Client: The target is thioredoxin, a small redox protein, and the binder is a nanobody.

Target sequence: MATVDVTADNFNEIITNNDFVIVDFWAPWCGPCKGFAPLYDELSEKYPDIVFAKVNTEEQQALAGEFQIRSIPTIMIFREQIIMFSQPGAPQGPQMEQIIEQVQGQDMKEVKKDIEQQQADEATKQ

Starting binder: DVQLVESGGGLVQAGGSLRLSCAASGFTFSLNYMYWGRQAPGKGREWVSGINVFGDDTAYASSVKGRFTISRDNAKNTLYLQMNNLKPEDTALYYCAKEFPQRGGPITYWGQGTQVTVSS

Modelled complex:
């Protein structure tokens, strides 16, 4: 499956309609981003059940700002609409595969329970 | 339930060393960027050092670079801070932290901290 260009207009739809989405926040001026792109394309073919999204931060500044993207590339992984991974930098191929497979192996019932507790804890810290 | 429990603090003379540990539970430690922060009396919180999920990319505040070393053991769900050549200005409550990523920007979760006191 090829990578998908994502904008503010289709971002919510992509995240909502797909159980596993990876997002590459990138820019045309970013050398490391361009170096990562061939690997990202190869991974998209290896994992056809995962959506490999690309957000051009120069064109989508408001969307990138919602996630407080401070450096590029930044790789973010959504599983069942939950951000499971967010880290600046471009992982190497084997590292990217390890991250993907570890996220695939998570018990999402436990993840959702932990997030609900964490959000409740933040509310009580006021 | 997310828990971050720091240990290894104490009283040490200037020039001495301490190793801090942070035991993590209630989340997948190996998928999380981790960092150490500190808060000196009467001052705001200061970021000290961070480490990526594989432990191969680290960053340090300029005030501690060359003296402190962050590391992690993903098999033990433990984050470490080796502190060498300690100075009185390093006196602070040291805490480990993780970010909870979300739309609108991440929320930071901190442990309770461990006190480090460096006597002159």

Where is the site?

Consultant: It spans the target's strand from I83 to Q87 and nearby helices, around E66, from Q95 to V103 and from D114 to E122. Numbering is sequential along each chain, with no antibody scheme. The structures and effects here are computed predictions, with no binding measurements behind them. Each step is compared with the reference, the best design so far.

Client: Would a binder with T to Q at position 28, Q to L at position 102 and I to D at position 107 be a stronger or a weaker candidate?

Consultant: Weaker, the prediction suggests. In CDR1, Q28 still rests against target Q106 but loses threonine's hydrogen bond to it. In CDR3, position 102 stays in marginal contact, while D107 replaces packing against target E122 with a like charge. Repulsion and the missing bond could both contribute.

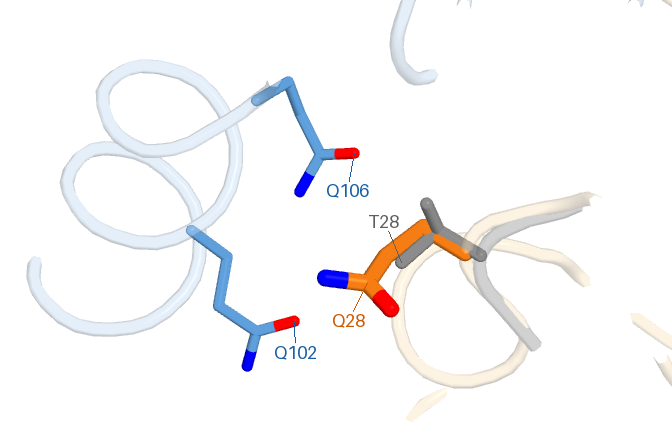
T to Q at position 28 near target Q102 and Q106, with the old side chain gray, the new one orange and target residues blue. Only one of the repeated predictions is pictured each time, with dashes for its possible hydrogen bonds; some don't hold up in repeat predictions, and the text doesn't count them.

Client: What happens to affinity with S to A at position 30, V to I at position 53 and D to W at position 56?

Consultant: Predicted affinity falls sharply. In the reference, S30 and D56 hydrogen-bond to target Q102 and Q95 respectively, and V53 sits against target F85 and Q87. The variant cannot be placed reliably. Losing small polar groups and adding bulk may matter, but no edit can be singled out.

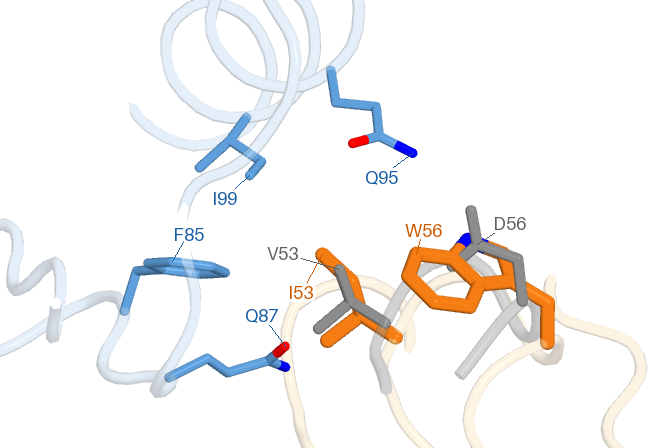
V to I at position 53 and D to W at position 56, with target F85, Q87, Q95 and I99.

Client: Is V to L at position 53, alone, predicted to strengthen binding?

Consultant: No, it is predicted to weaken it. This CDR2 residue keeps target F85 and reaches I99, but gives up both packing and a backbone hydrogen bond with Q87. The shorter valine probably lets the loop lie closer to the strand.

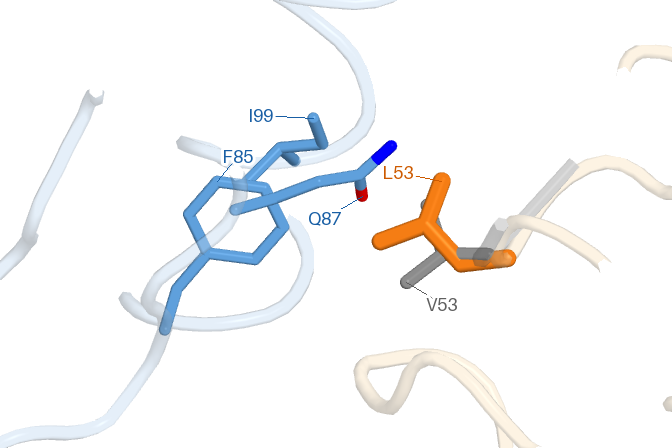
V to L at position 53, with target F85, Q87 and I99.

Client: Say we introduce G to A at position 104. Gain, loss or no real change?

Consultant: A large predicted loss. The backbone of G104 in CDR3 hydrogen-bonds to target Q68 and to the backbone of E66. With alanine, no dependable binding arrangement emerges. The turn may need glycine's flexibility, or lack room for a methyl group.

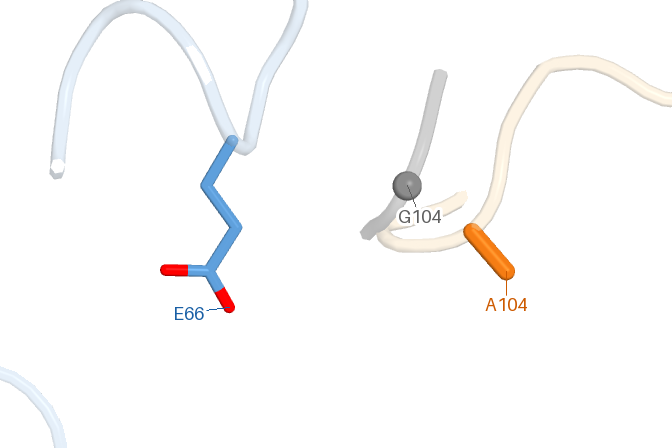
G to A at position 104, with target E66.

Client: Does F to R at position 100 help or hurt?

Consultant: It helps predicted binding, and this variant becomes the reference. Like phenylalanine, R100 in CDR3 lies against target Q118, but its positive tip adds a salt bridge to E122. That plausibly explains the gain, even though binder D1 now sits near the like charge of target D121.

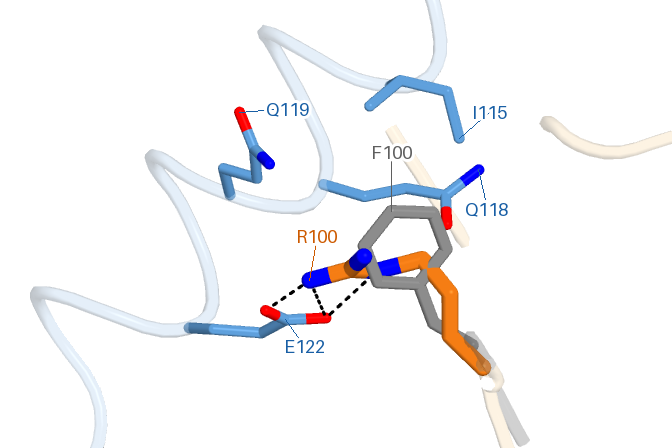
F to R at position 100, with target I115, Q118, Q119 and E122.

Client: Would G to E at position 26, D to N at position 56 and R to K at position 100 make a stronger or a weaker candidate?

Consultant: Much weaker, as modelled. Where glycine only grazes the target, E26 brings a negative charge near D114. N56 loses the hydrogen bond to target Q95. K100, though still positive, keeps neither arginine's packing nor its salt bridge. Any of these could be costly.

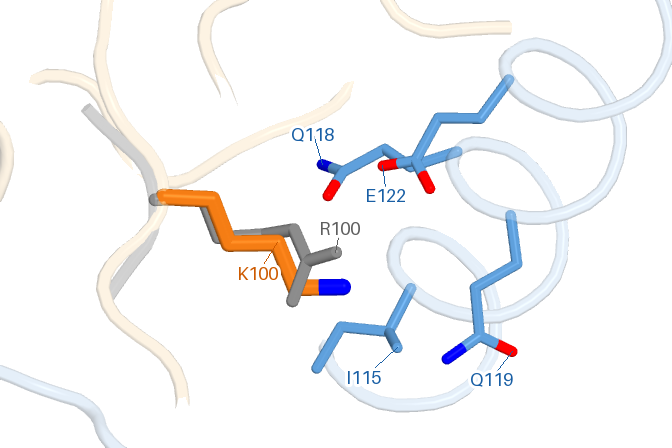
R to K at position 100, with target I115, Q118, Q119 and E122.

Client: What happens to affinity with Q to S at position 102 of the binder?

Consultant: Computed affinity drops steeply. The glutamine hardly meets the target, whereas serine forms a backbone-to-backbone hydrogen bond with target I83. However, binder R103 loses its packing against target E66, and G104 its backbone bond there. The new bond seems to come at the expense of the neighbouring residues' fit.

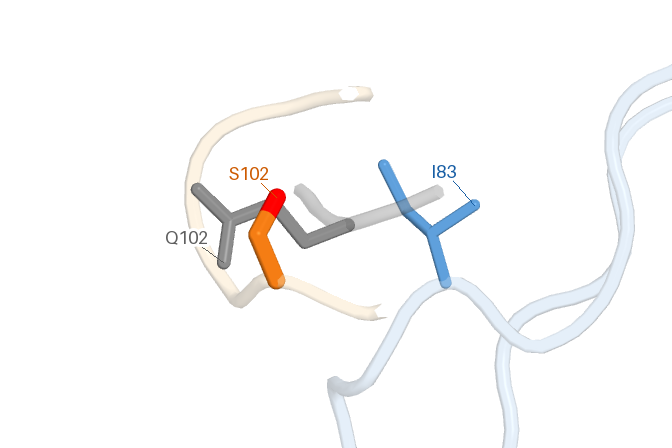
Q to S at position 102 near target I83, with the old binder laid onto the new pose.

Client: Is a variant with V to L at position 53, G to A at position 104 and P to Q at position 106 predicted to bind more strongly?

Consultant: No, it is expected to bind far more weakly. Its placement is too uncertain to read contacts from. The first two edits are each unfavorable alone, so this says little about replacing P106, which leans on target Q68 in the reference.

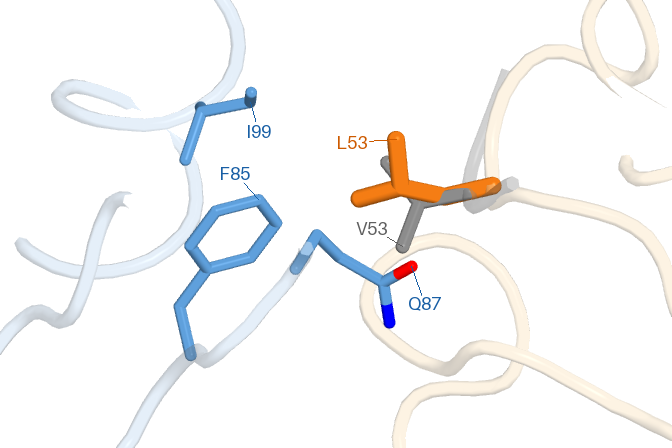
V to L at position 53, shown beside target F85, Q87 and I99.

Client: Suppose we make L to K at position 31. Gain, loss or no real change?

Consultant: A heavy loss in predicted binding. L31 in CDR1 nestles against target Q102, V103 and Q106, and the lysine variant has no trustworthy placement. That uncharged patch probably suits a hydrophobic side chain and offers nothing to offset burying a charge.

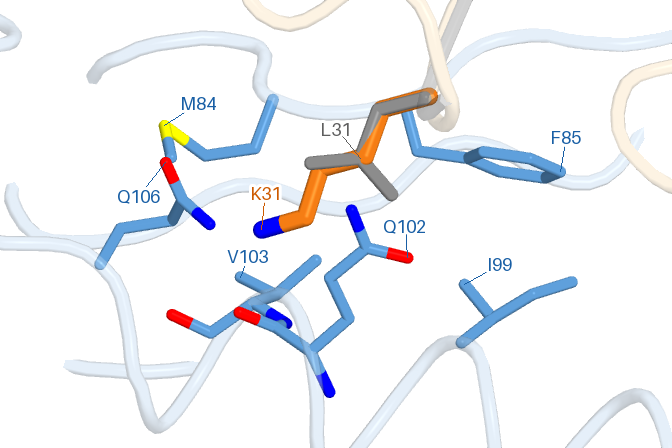
L to K at position 31, laid onto the reference's pose, with target M84, F85, I99, Q102, V103 and Q106.

Client: Does F to Y at position 54 help or hurt?

Consultant: It hurts predicted binding badly. Y54 in CDR2 keeps the ring's contacts with target Q95, Q98 and I99, and adds a hydrogen bond to the Q95 backbone. Yet binder R100 loses its salt bridge, V53 its packing with target Q87, and V2 its packing with target Q118. Accommodating the hydroxyl may strain the fit elsewhere.

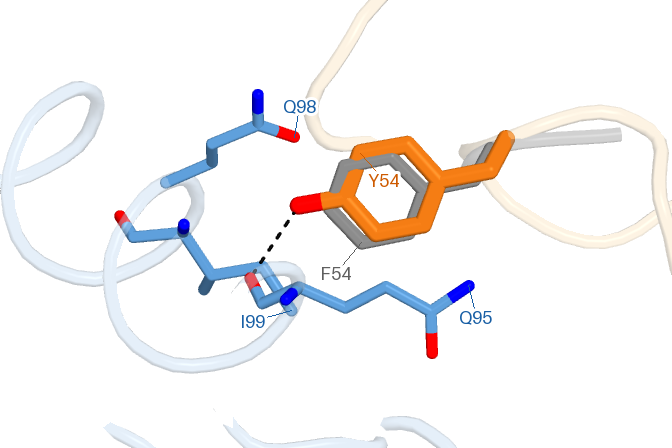
F to Y at position 54, with target Q95, Q98 and I99.

Client: Would V to I at position 53, R to F at position 103 and P to H at position 106 give a stronger or a weaker candidate?

Consultant: Far weaker, by prediction, with no credible arrangement on the target. In the reference, R103 lies against target F11, E66 and F67, hydrogen-bonds to N12 and forms a salt bridge with E66. Phenylalanine cannot supply those polar interactions, making it a suspect, but the other edits also alter contact residues.

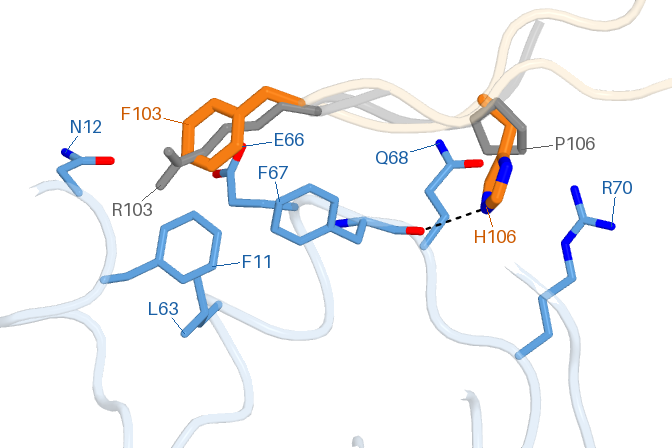
R to F at position 103 and P to H at position 106, with target F11, N12, L63, E66, F67, Q68 and R70.

Client: What happens to affinity with S to T at position 30, Y to A at position 33 and N to T at position 52?

Consultant: Predicted affinity rises, and all three edits join R100 in the reference. T30 retains the hydrogen bond to target Q102, T52 retains packing against target Q87, and A33, like tyrosine, only brushes Q87. Binder G105 even loses a backbone bond to target E66. The contacts do not explain this gain.

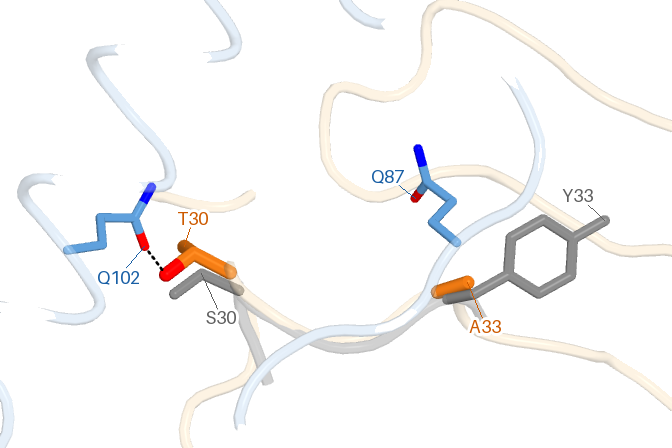
S to T at position 30 and Y to A at position 33, with target Q87 and Q102.

Client: On this reference, is Q to S at position 102 predicted to strengthen binding?

Consultant: No, modelled binding is again much weaker. S102 trades faint contacts for the backbone bond to target I83, and the binder shifts. R103 picks up target I82, but P101 leaves target I83 and S86, and V2 leaves Q118. The glutamine may matter for loop shape despite touching so little.

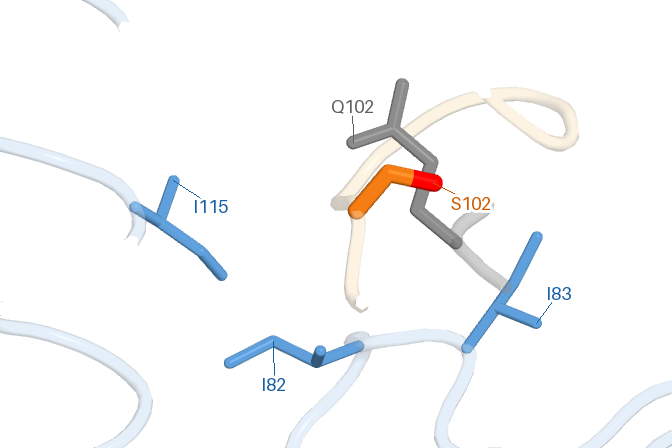
Q to S at position 102 near target I82, I83 and I115, with the old binder laid onto the new pose.

Client: Say we put in G to P at position 105. Gain, loss or no real change?

Consultant: A large computed loss. Proline presses against target E66, which glycine only skims, but the binder moves. Its Q102 gains a backbone bond to target I83, R103 exchanges target F11 for I82, and P101 loses its packing on the strand. Proline's rigid backbone probably forces a less favorable loop shape.

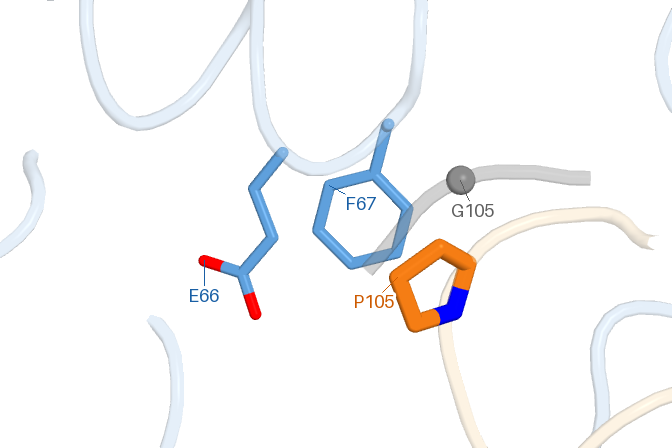
G to P at position 105 near target E66 and F67, with the old binder laid onto the new pose.

Client: Do T to I at position 30, T to D at position 52 and P to L at position 101 help or hurt?

Consultant: They greatly hurt predicted binding. I30 touches target Q102 without the hydrogen bond, and D52 largely lets go of target Q87. L101 keeps proline's contacts with target I83 and S86, while neighbouring R100 loses a hydrogen bond to target Q118. The edits' separate effects remain unknown.

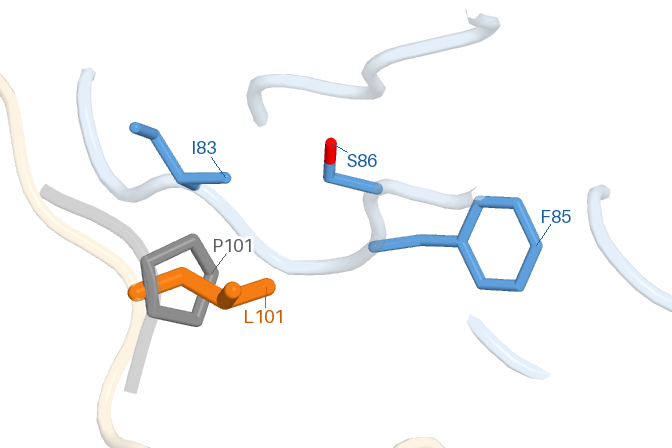
P to L at position 101, with target I83, F85 and S86.

Client: Would G to R at position 26, P to A at position 101 and Y to P at position 109 make a stronger or a weaker candidate?

Consultant: Much weaker, the prediction indicates, and its position on the target is unresolved. In the reference, Y109 in CDR3 lies against target Q118 and E122 and hydrogen-bonds to the Q118 backbone. Proline lacks its aromatic ring and hydroxyl. Loosening the loop at position 101 or adding bulk at 26 might contribute too.

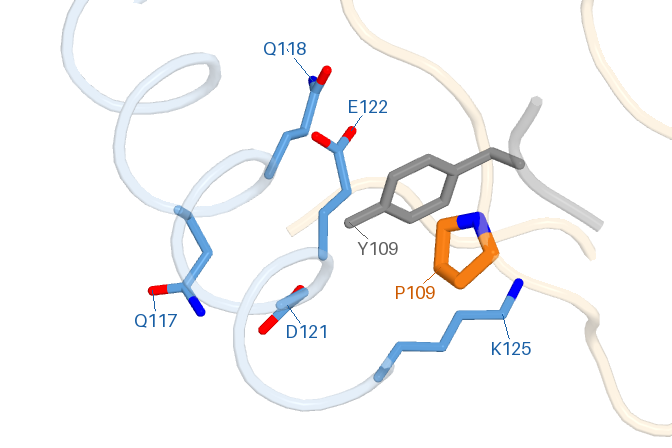
Y to P at position 109, laid onto the reference's pose, with target Q117, Q118, D121, E122 and K125.

Client: Which design comes out best overall?

Consultant: The one carrying T30, A33, T52 and R100. It is predicted to be far better than the start, with moderate confidence in its interface.

Final binder: DVQLVESGGGLVQAGGSLRLSCAASGFTFTLNAMYWGRQAPGKGREWVSGITVFGDDTAYASSVKGRFTISRDNAKNTLYLQMNNLKPEDTALYYCAKERPQRGGPITYWGQGTQVTVSS

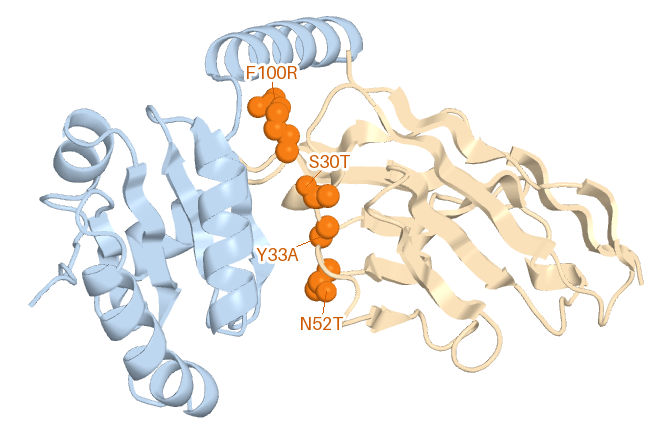
The whole final complex, with the target pale blue, the binder pale orange and side chains that differ from the start as orange spheres.

Client: So what does this target want from a binder?

Consultant: The predictions favor arginines at binder positions 100 and 103, each combining packing with a salt bridge, to target E122 and E66 respectively. They favor closely fitted hydrophobic residues: L31 and F54 against the helix carrying target I99, and V53 against the strand. The best design also keeps hydrogen bonds from T28, T30, D56 and Y109, and packing from T52, P101, P106 and I107, though none is tested alone.

In CDR3, the predictions favor retaining Q102, G104 and G105, probably for loop shape. They argue against lysine at 31, leucine at 53, tyrosine at 54 and, more tentatively, new acidic residues facing target D114 or E122. An extra hydrogen bond looks like a poor trade here when it displaces established contacts.